# Designing a minibinder against a bacterial VbhA antitoxin domain

Target, a bacterial antitoxin VbhA domain-containing protein: MGIKNDIEKFASDHKIALRDYQKSNLRNIEREYDGGKIDKDGVVNKVAFELKKEGRLLSSGEMRELKGKLH

Starting minibinder, 89 residues: SAEVERILRLVQDAEPTLKYDPRSGLYYWIYRVVDRRTGVRVIAVLNEDDRLLAALVTRNGRPEIRVAPGVSEADARNAIRIAREWAAR

Structure prediction before any mutation:
């Protein structure tokens, strides 16, 4: 439905467990995207940084895949 | 090197920007930081594995390039180009 679901499916596909605070941050990212404050590149930036903070470094291929999965 | 270690300490608590570079097809983490003790400004370019590739270090308005040890010639060229592009913004 929205980009939050797209991000959660990406995480599931890559066996990334999202913490509760990260799920809350995804709702905020979705609001910013839906409100036009960020574009798809901005979404990838924020998601990649959320995962980086928890020690999960996405490869360039994974970042491109994430972007391609955002509706 | 001592300068590379200083740069890594400066970026430690900073928030980077993720930049896709269509020329290389890779994403980079870009930090823009200031050493508040010296006034030195740094644009640091790290790869997706969070390793420093190159930095543009500006001292007294004079920019200089620093390449991290062990970085390939191709990776250094890409990182230097990205750092200079970022500085022009």
């Amino acid at each position: 439905m929205g980009i939050k679901n797209d991000i959660e499916k990406f995480a599931s596909d890559h066996k990334i467990a999202l913490r509760d605070y990260q799920k809350s941050n995804l709702r905020n990212i979705e609001r910013e995207y839906d409100g036009g404050k960020i574009d798809k590149d901005g979404v990838v930036n924020k998601v990649a940084f959320e995962l980086k903070k928890e020690g999960r470094l996405l490869s360039s291929g994974e970042m491109r895949e994430l972007k391609g999965k955002l509706h | 090197s001592a300068e590379v270690e200083r740069i890594l300490r400066l970026v430690q608590d900073a928030e980077p920007t993720l930049k896709y570079d269509p020329r290389s097809g890779l994403y980079y983490w870009i930090y823009r930081v200031v050493d508040r003790r010296t006034g030195v400004r740094v644009i640091a370019v790290l790869n997706e594995d969070d390793r420093l590739l190159a930095a543009l270090v500006t001292r007294n308005g004079r920019p200089e390039i620093r390449v991290a040890p062990g970085v390939s010639e191709a990776d250094a060229r890409n990182a230097i180009r990205i750092a200079r592009e970022w500085a022009a913004r």

The site on the target comprised the helical residues V44, N45, A48, F49 and K52, the loop residues L57, L58 and S59, and a further helical stretch carrying S60, M63, R64 and K67. The binder faced it with its first and second strands and nearby loops. Each candidate carried one change to the template, meaning the best design up to that point. All structures and binding effects described here, however plausible, were computed rather than measured.

## The binder's second helix and the surface around target S60

The first candidate carried A83->V, in the binder's second helix, where the alanine had no lasting contact with the target. It came out ahead in the prediction and became the template. The valine made no lasting contact either, so the interface did not explain the gain.

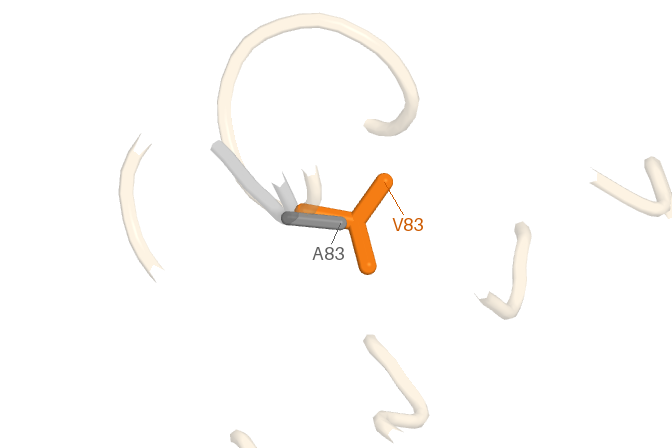
A83->V, with no target residue near enough to draw; close-ups show the old side chain in gray, the new one in orange and target residues in blue. Here and below, any dashes link polar atoms that lie close in one sampled model; the discussion ignores those that don't recur across predictions.

E48->D shortened an acidic side chain in a binder loop. The glutamate had rested against target S59 and hydrogen-bonded to the backbone and side chain of target S60. The predicted effect was positive, and D48 joined V83 in the template. The aspartate kept the hydrogen bonds and the contact with S59, though it no longer packed against S60. A shorter side chain may have made the same bonds while giving up less freedom of motion.

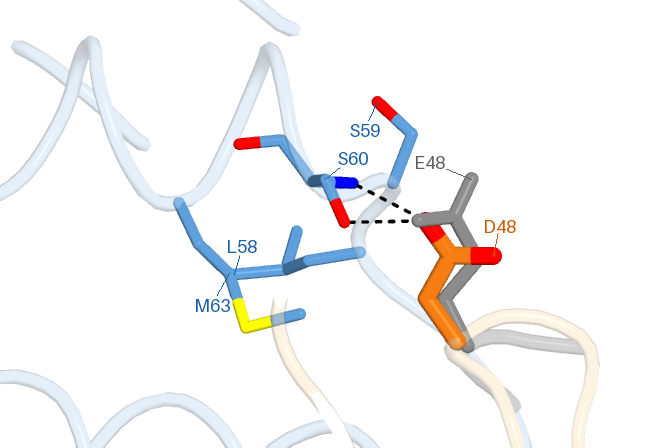
E48->D beside target L58, S59, S60 and M63.

On the binder's second strand, Y27->T replaced a tyrosine that lay across target S60, M63 and R64 and made a backbone hydrogen bond to S60. This candidate ranked far lower, and the template kept its tyrosine. The variant could not be placed reliably on the target. Threonine generally suits a strand, but it was probably too small to cover the surface under the ring.

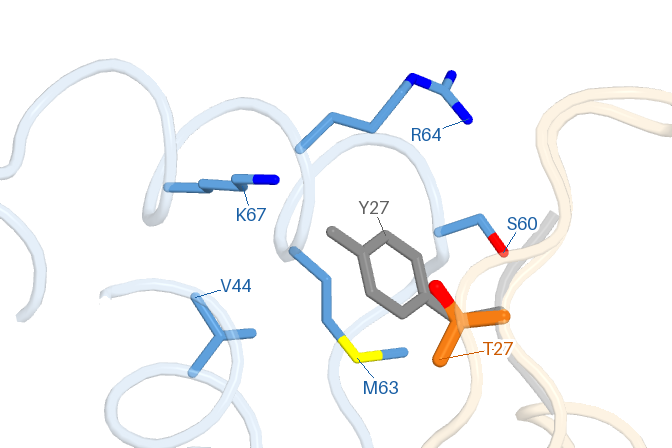
Y27->T laid onto the template's pose, with target V44, S60, M63, R64 and K67.

Y27->R put a long, positively charged side chain in place of the same ring, over target S60, M63 and R64. It came out far behind in the prediction, with no trustworthy bound arrangement. Length alone apparently could not replace a flat aromatic face, and a positive charge near target R64 may have added repulsion.

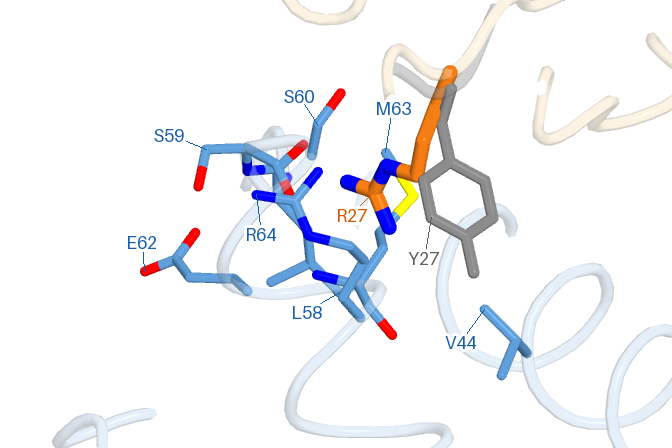
Y27->R superimposed on the template's pose, near target residues including S60, E62, M63 and R64.

## The loops and second strand, from target F49 to R64

E15->F introduced an aromatic ring at a binder loop position where glutamate leaned on target F49. The predicted effect was strongly negative. The phenylalanine still touched F49 but gained no other partner. Pairing aromatic rings is often favorable, yet this position may have been exposed enough to prefer a flexible, charged residue.

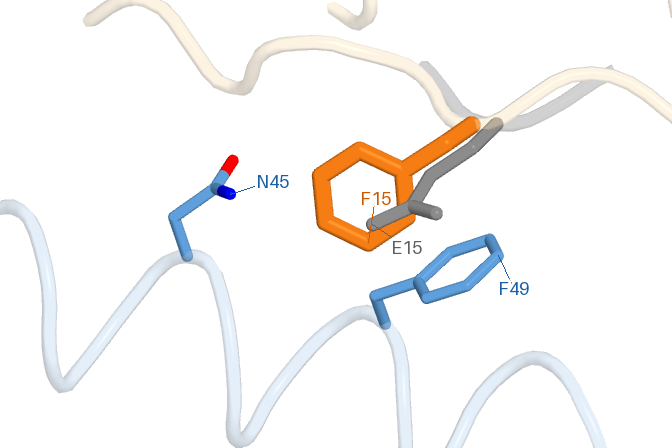
E15->F with target N45 and F49.

The next candidate, E15->H, exchanged the glutamate against target F49 for a smaller, more polar ring than phenylalanine. It ranked far below the template. Histidine also maintained the contact with F49, so the contacts gave no explanation. Ring rigidity, loss of the negative charge, or both could have been responsible.

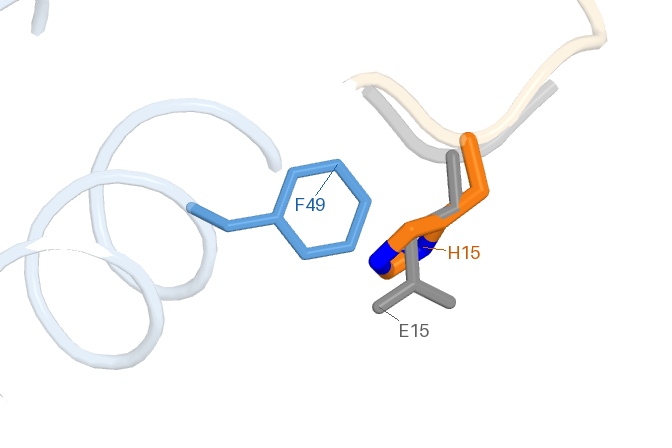
E15->H next to target F49.

In a binder loop, D50 formed a salt bridge with target K52 and sat against target L57. With D50->V, the design fell far behind in the prediction. Valine touched both target residues, but the salt bridge was gone. Its hydrocarbon side chain offered nothing to the lysine's charged tip, and nonpolar contact seemed a poor substitute for a polar partner.

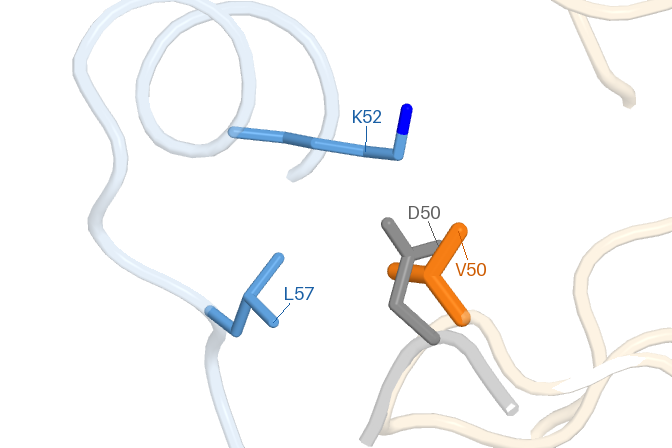
D50->V alongside target K52 and L57.

Y27->S kept a hydroxyl group on the second strand while removing the ring that covered target S60, M63 and R64. The candidate ranked much lower, and no dependable binding geometry emerged. Taken with threonine and arginine, serine suggested that the interface relied on the broad aromatic surface of binder Y27.

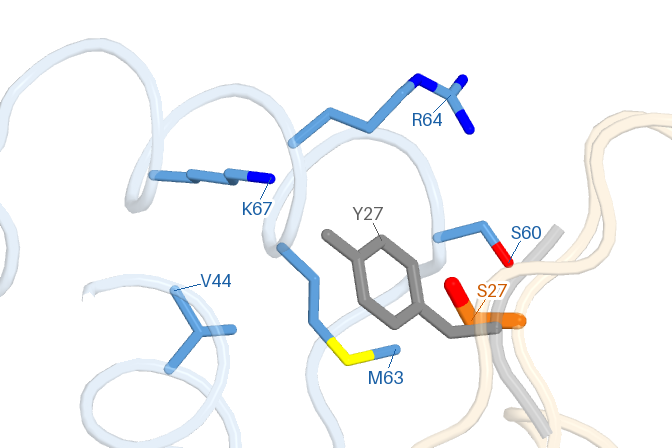
Y27->S among target V44, S60, M63, R64 and K67.

D48->Q placed a longer, neutral amide where the binder's aspartate touched target S59 and hydrogen-bonded to target S60. The predicted effect was large and negative. The binder's position on the target became uncertain, leaving no new contacts to interpret. Glutamine has about the reach of the original glutamate without its charge, so it may have combined a less suitable length with weaker hydrogen bonding.

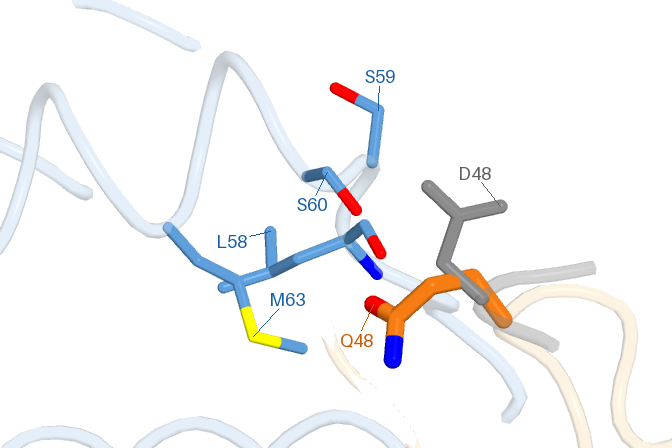
D48->Q with target L58, S59, S60 and M63.

D48->N removed the charge from that aspartate, at target S59 and S60, while preserving its size. This design came out behind in the prediction, though by less than the glutamine variant. Asparagine reproduced the aspartate's contacts, and binder W29 additionally reached target M63. A carboxylate generally accepts hydrogen bonds more strongly than an amide, which could explain the difference. Both short length and negative charge appeared to matter here, and D48 stayed.

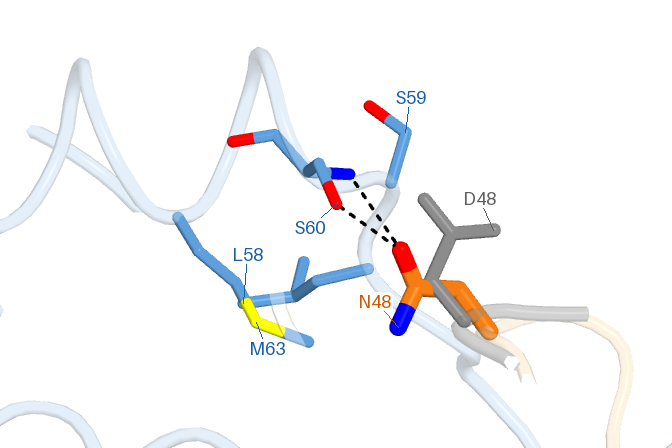
D48->N near target L58, S59, S60 and M63.

## Around target F49 and K52

Y31->W enlarged an aromatic residue on the binder's second strand. The tyrosine had hydrogen-bonded to target K52 in the starting design but only grazed it in the current template. The candidate ranked lower. Tryptophan did settle against K52, so closer contact brought no predicted benefit. The larger ring may have hindered a lysine that also met binder W29 and D50.

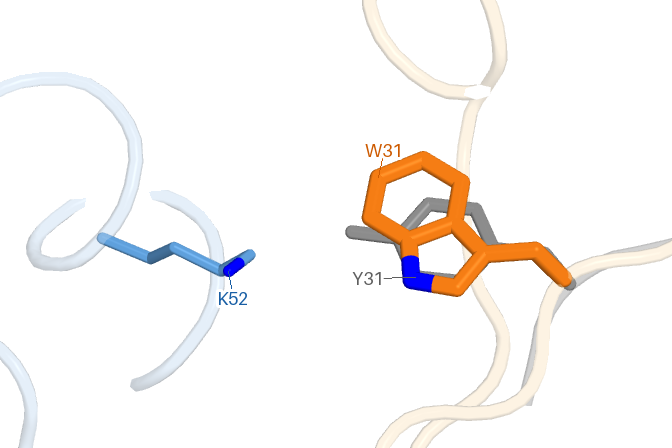
Y31->W beside target K52.

D50->Y brought a bulky ring to the loop position where aspartate paired with target K52 and touched target L57. It came out far behind in the prediction, without a credible placement on the target. As with valine, the short polar partner for K52 had been removed, and tyrosine may also have been too large for the space.

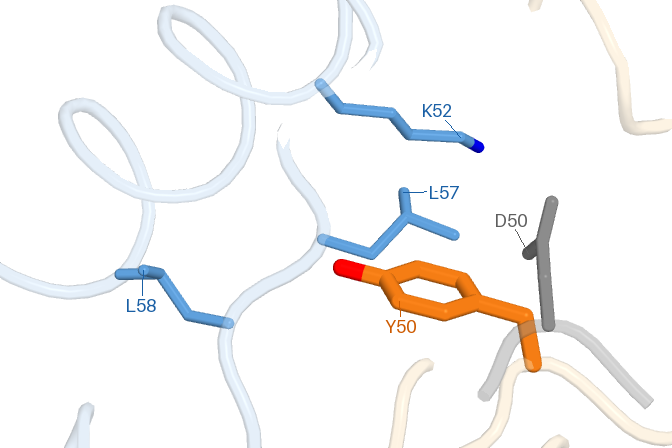
D50->Y with target K52, L57 and L58.

E15->M swapped the glutamate resting on target F49 for an uncharged chain of similar length and flexibility. The predicted effect was negative, although milder than for either ring. Methionine, too, stayed in contact with F49. One reading of the whole series was that a flexible chain fitted best here, with glutamate's charge giving a further advantage.

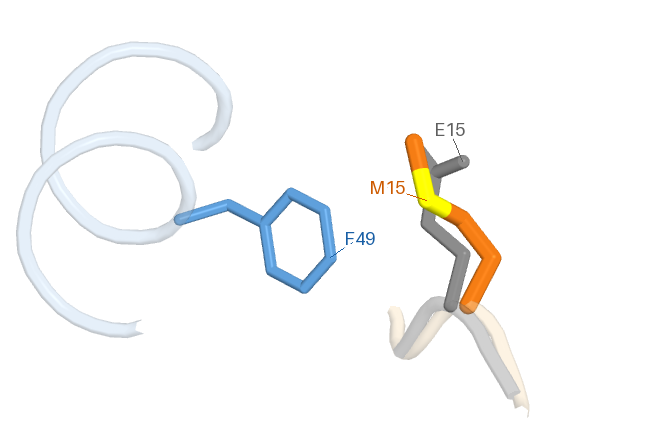
E15->M and target F49.

The neighboring binder residue, P16, also lay against target F49. Changing it with P16->V gave a candidate that ranked far lower. Valine still met F49, and binder W29 picked up target L57, but binder E15 lost its contact with F49 and binder L18 came away from target V44. Proline restricts the backbone, so it had probably held the loop in a shape that positioned its neighbors.

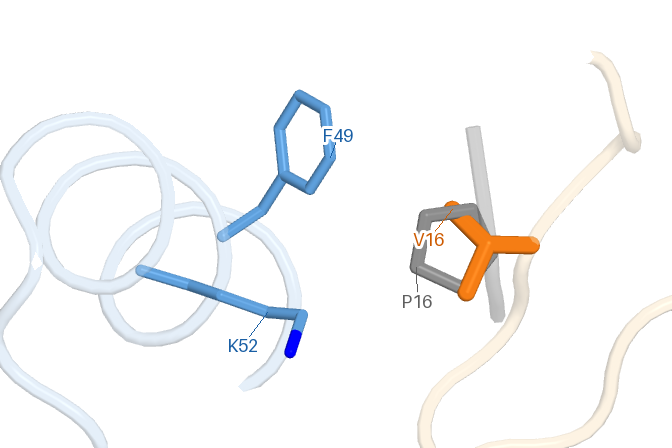
P16->V near target F49 and K52.

D50->N substituted a neutral amide of matching size for the aspartate that was salt-bridged to target K52 and in contact with target L57. The candidate came out about level in the prediction, and the template retained D50. Asparagine hydrogen-bonded to K52 and remained against L57. Set beside valine and tyrosine, this implied that a compact polar partner for the lysine mattered more than a full negative charge.

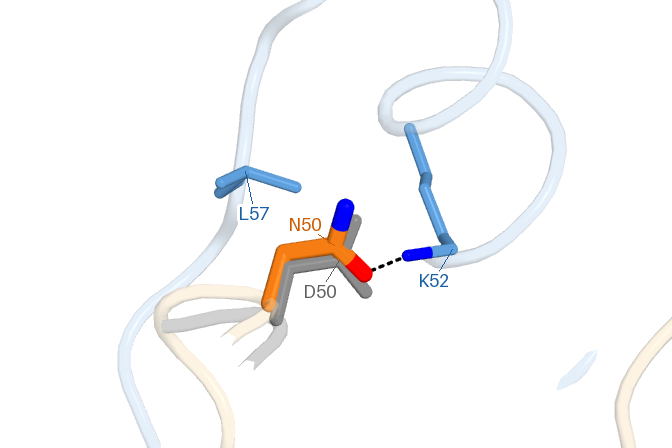
D50->N next to target K52 and L57.

## The binder's strands along the target helices

W29->E changed a second-strand tryptophan that spanned target A48, F49 and K52 into an acid. The predicted effect was strongly negative, and no reliable complex was obtained. Glutamate could in principle have paired with K52. However, alanine, phenylalanine and the hydrocarbon stem of lysine form a largely nonpolar patch, which probably needed the broad ring and tolerated a charge poorly.

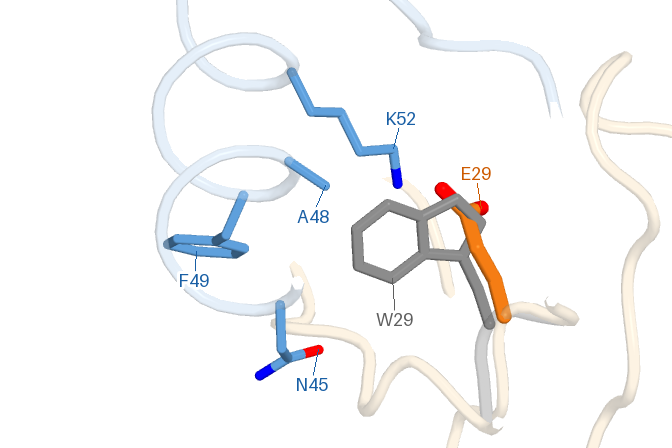
W29->E among target N45, A48, F49 and K52.

On the binder's first strand, L18->S put a small polar residue in place of a leucine that nestled against target V44, N45 and M63 and made a backbone hydrogen bond to N45. The design ranked far lower. Serine kept the backbone bond and the packing with N45, and added a hydrogen bond to it, but lost V44 and M63. Binder Y27 now touched target V44. Neither addition seemed to compensate for the leucine's hydrophobic packing.

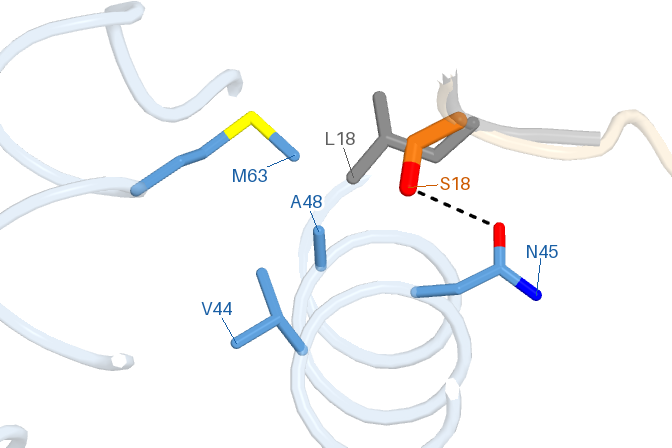
L18->S with target V44, N45, A48 and M63.

G25->D added a side chain on the binder's second strand, where glycine had made only a backbone hydrogen bond to target R64. It came out ahead in the prediction, and D25 was carried forward with D48 and V83. The aspartate preserved the backbone bond, lay against R64 and formed a salt bridge with it. The gain likely came from giving the arginine a complementary charge without disturbing the existing bond.

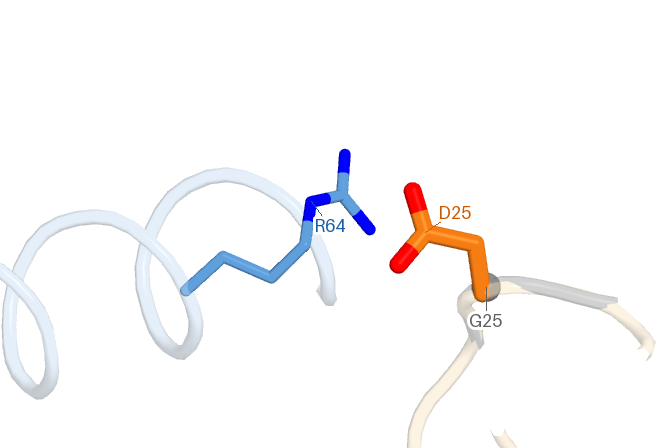
G25->D beside target R64.

Y20->V reduced the size of a first-strand binder residue that had no persistent contact with the target. The candidate ranked below the new template, so Y20 was kept. Valine did not engage the target either, but binder L26 lost its contact with target S60, while binder W29 gained one with target M63. The tyrosine may have acted indirectly, by supporting the position of the second strand.

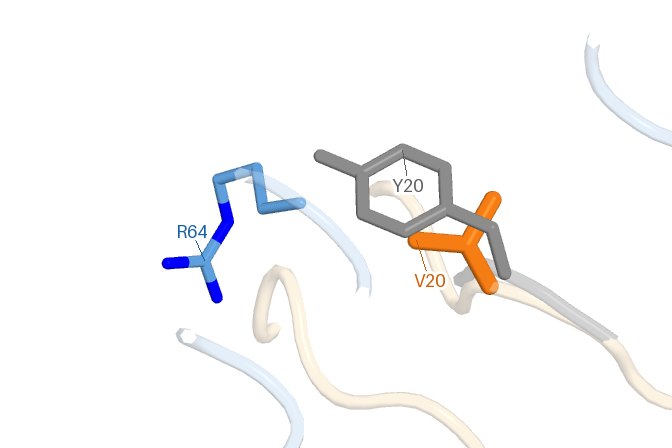
Y20->V with target R64.

## The whole interface

The best design combined G25->D/E48->D/A83->V. It ranked far higher than the starting design, and its interface was predicted with confidence.

Final sequence: SAEVERILRLVQDAEPTLKYDPRSDLYYWIYRVVDRRTGVRVIAVLNDDDRLLAALVTRNGRPEIRVAPGVSEADARNAIRIVREWAAR

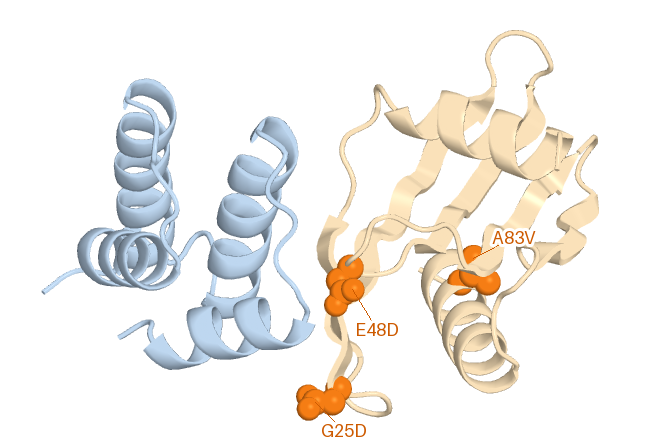
The final complex, with the target in pale blue, the binder in pale orange and the side chains from G25->D/E48->D/A83->V as orange spheres.

Against this target, the predictions favored a hydrophobic center carried on the binder's strands: leucine at 18 against target V44 and M63, tyrosine at 27 across target S60, M63 and R64, and tryptophan at 29 over target A48, F49 and K52. In the loop beside target F49, they preferred a flexible glutamate at 15 and a rigid proline at 16.

Around that center, they favored short side chains matched to the target's polar groups: aspartate at 25 for target R64, aspartate at 48 for target S60, and either aspartate or asparagine at 50 for target K52. Among binder positions with little or no direct contact, valine was preferred at 83 and tyrosine at 20 and 31.

The predictions argued against small or charged replacements in the hydrophobic center, rings or methionine at 15, loss of the proline at 16, longer or neutral side chains at 48, and nonpolar or bulky ones at 50. An added contact was not enough by itself: the one that came with a predicted gain complemented a target charge while leaving the existing interactions in place.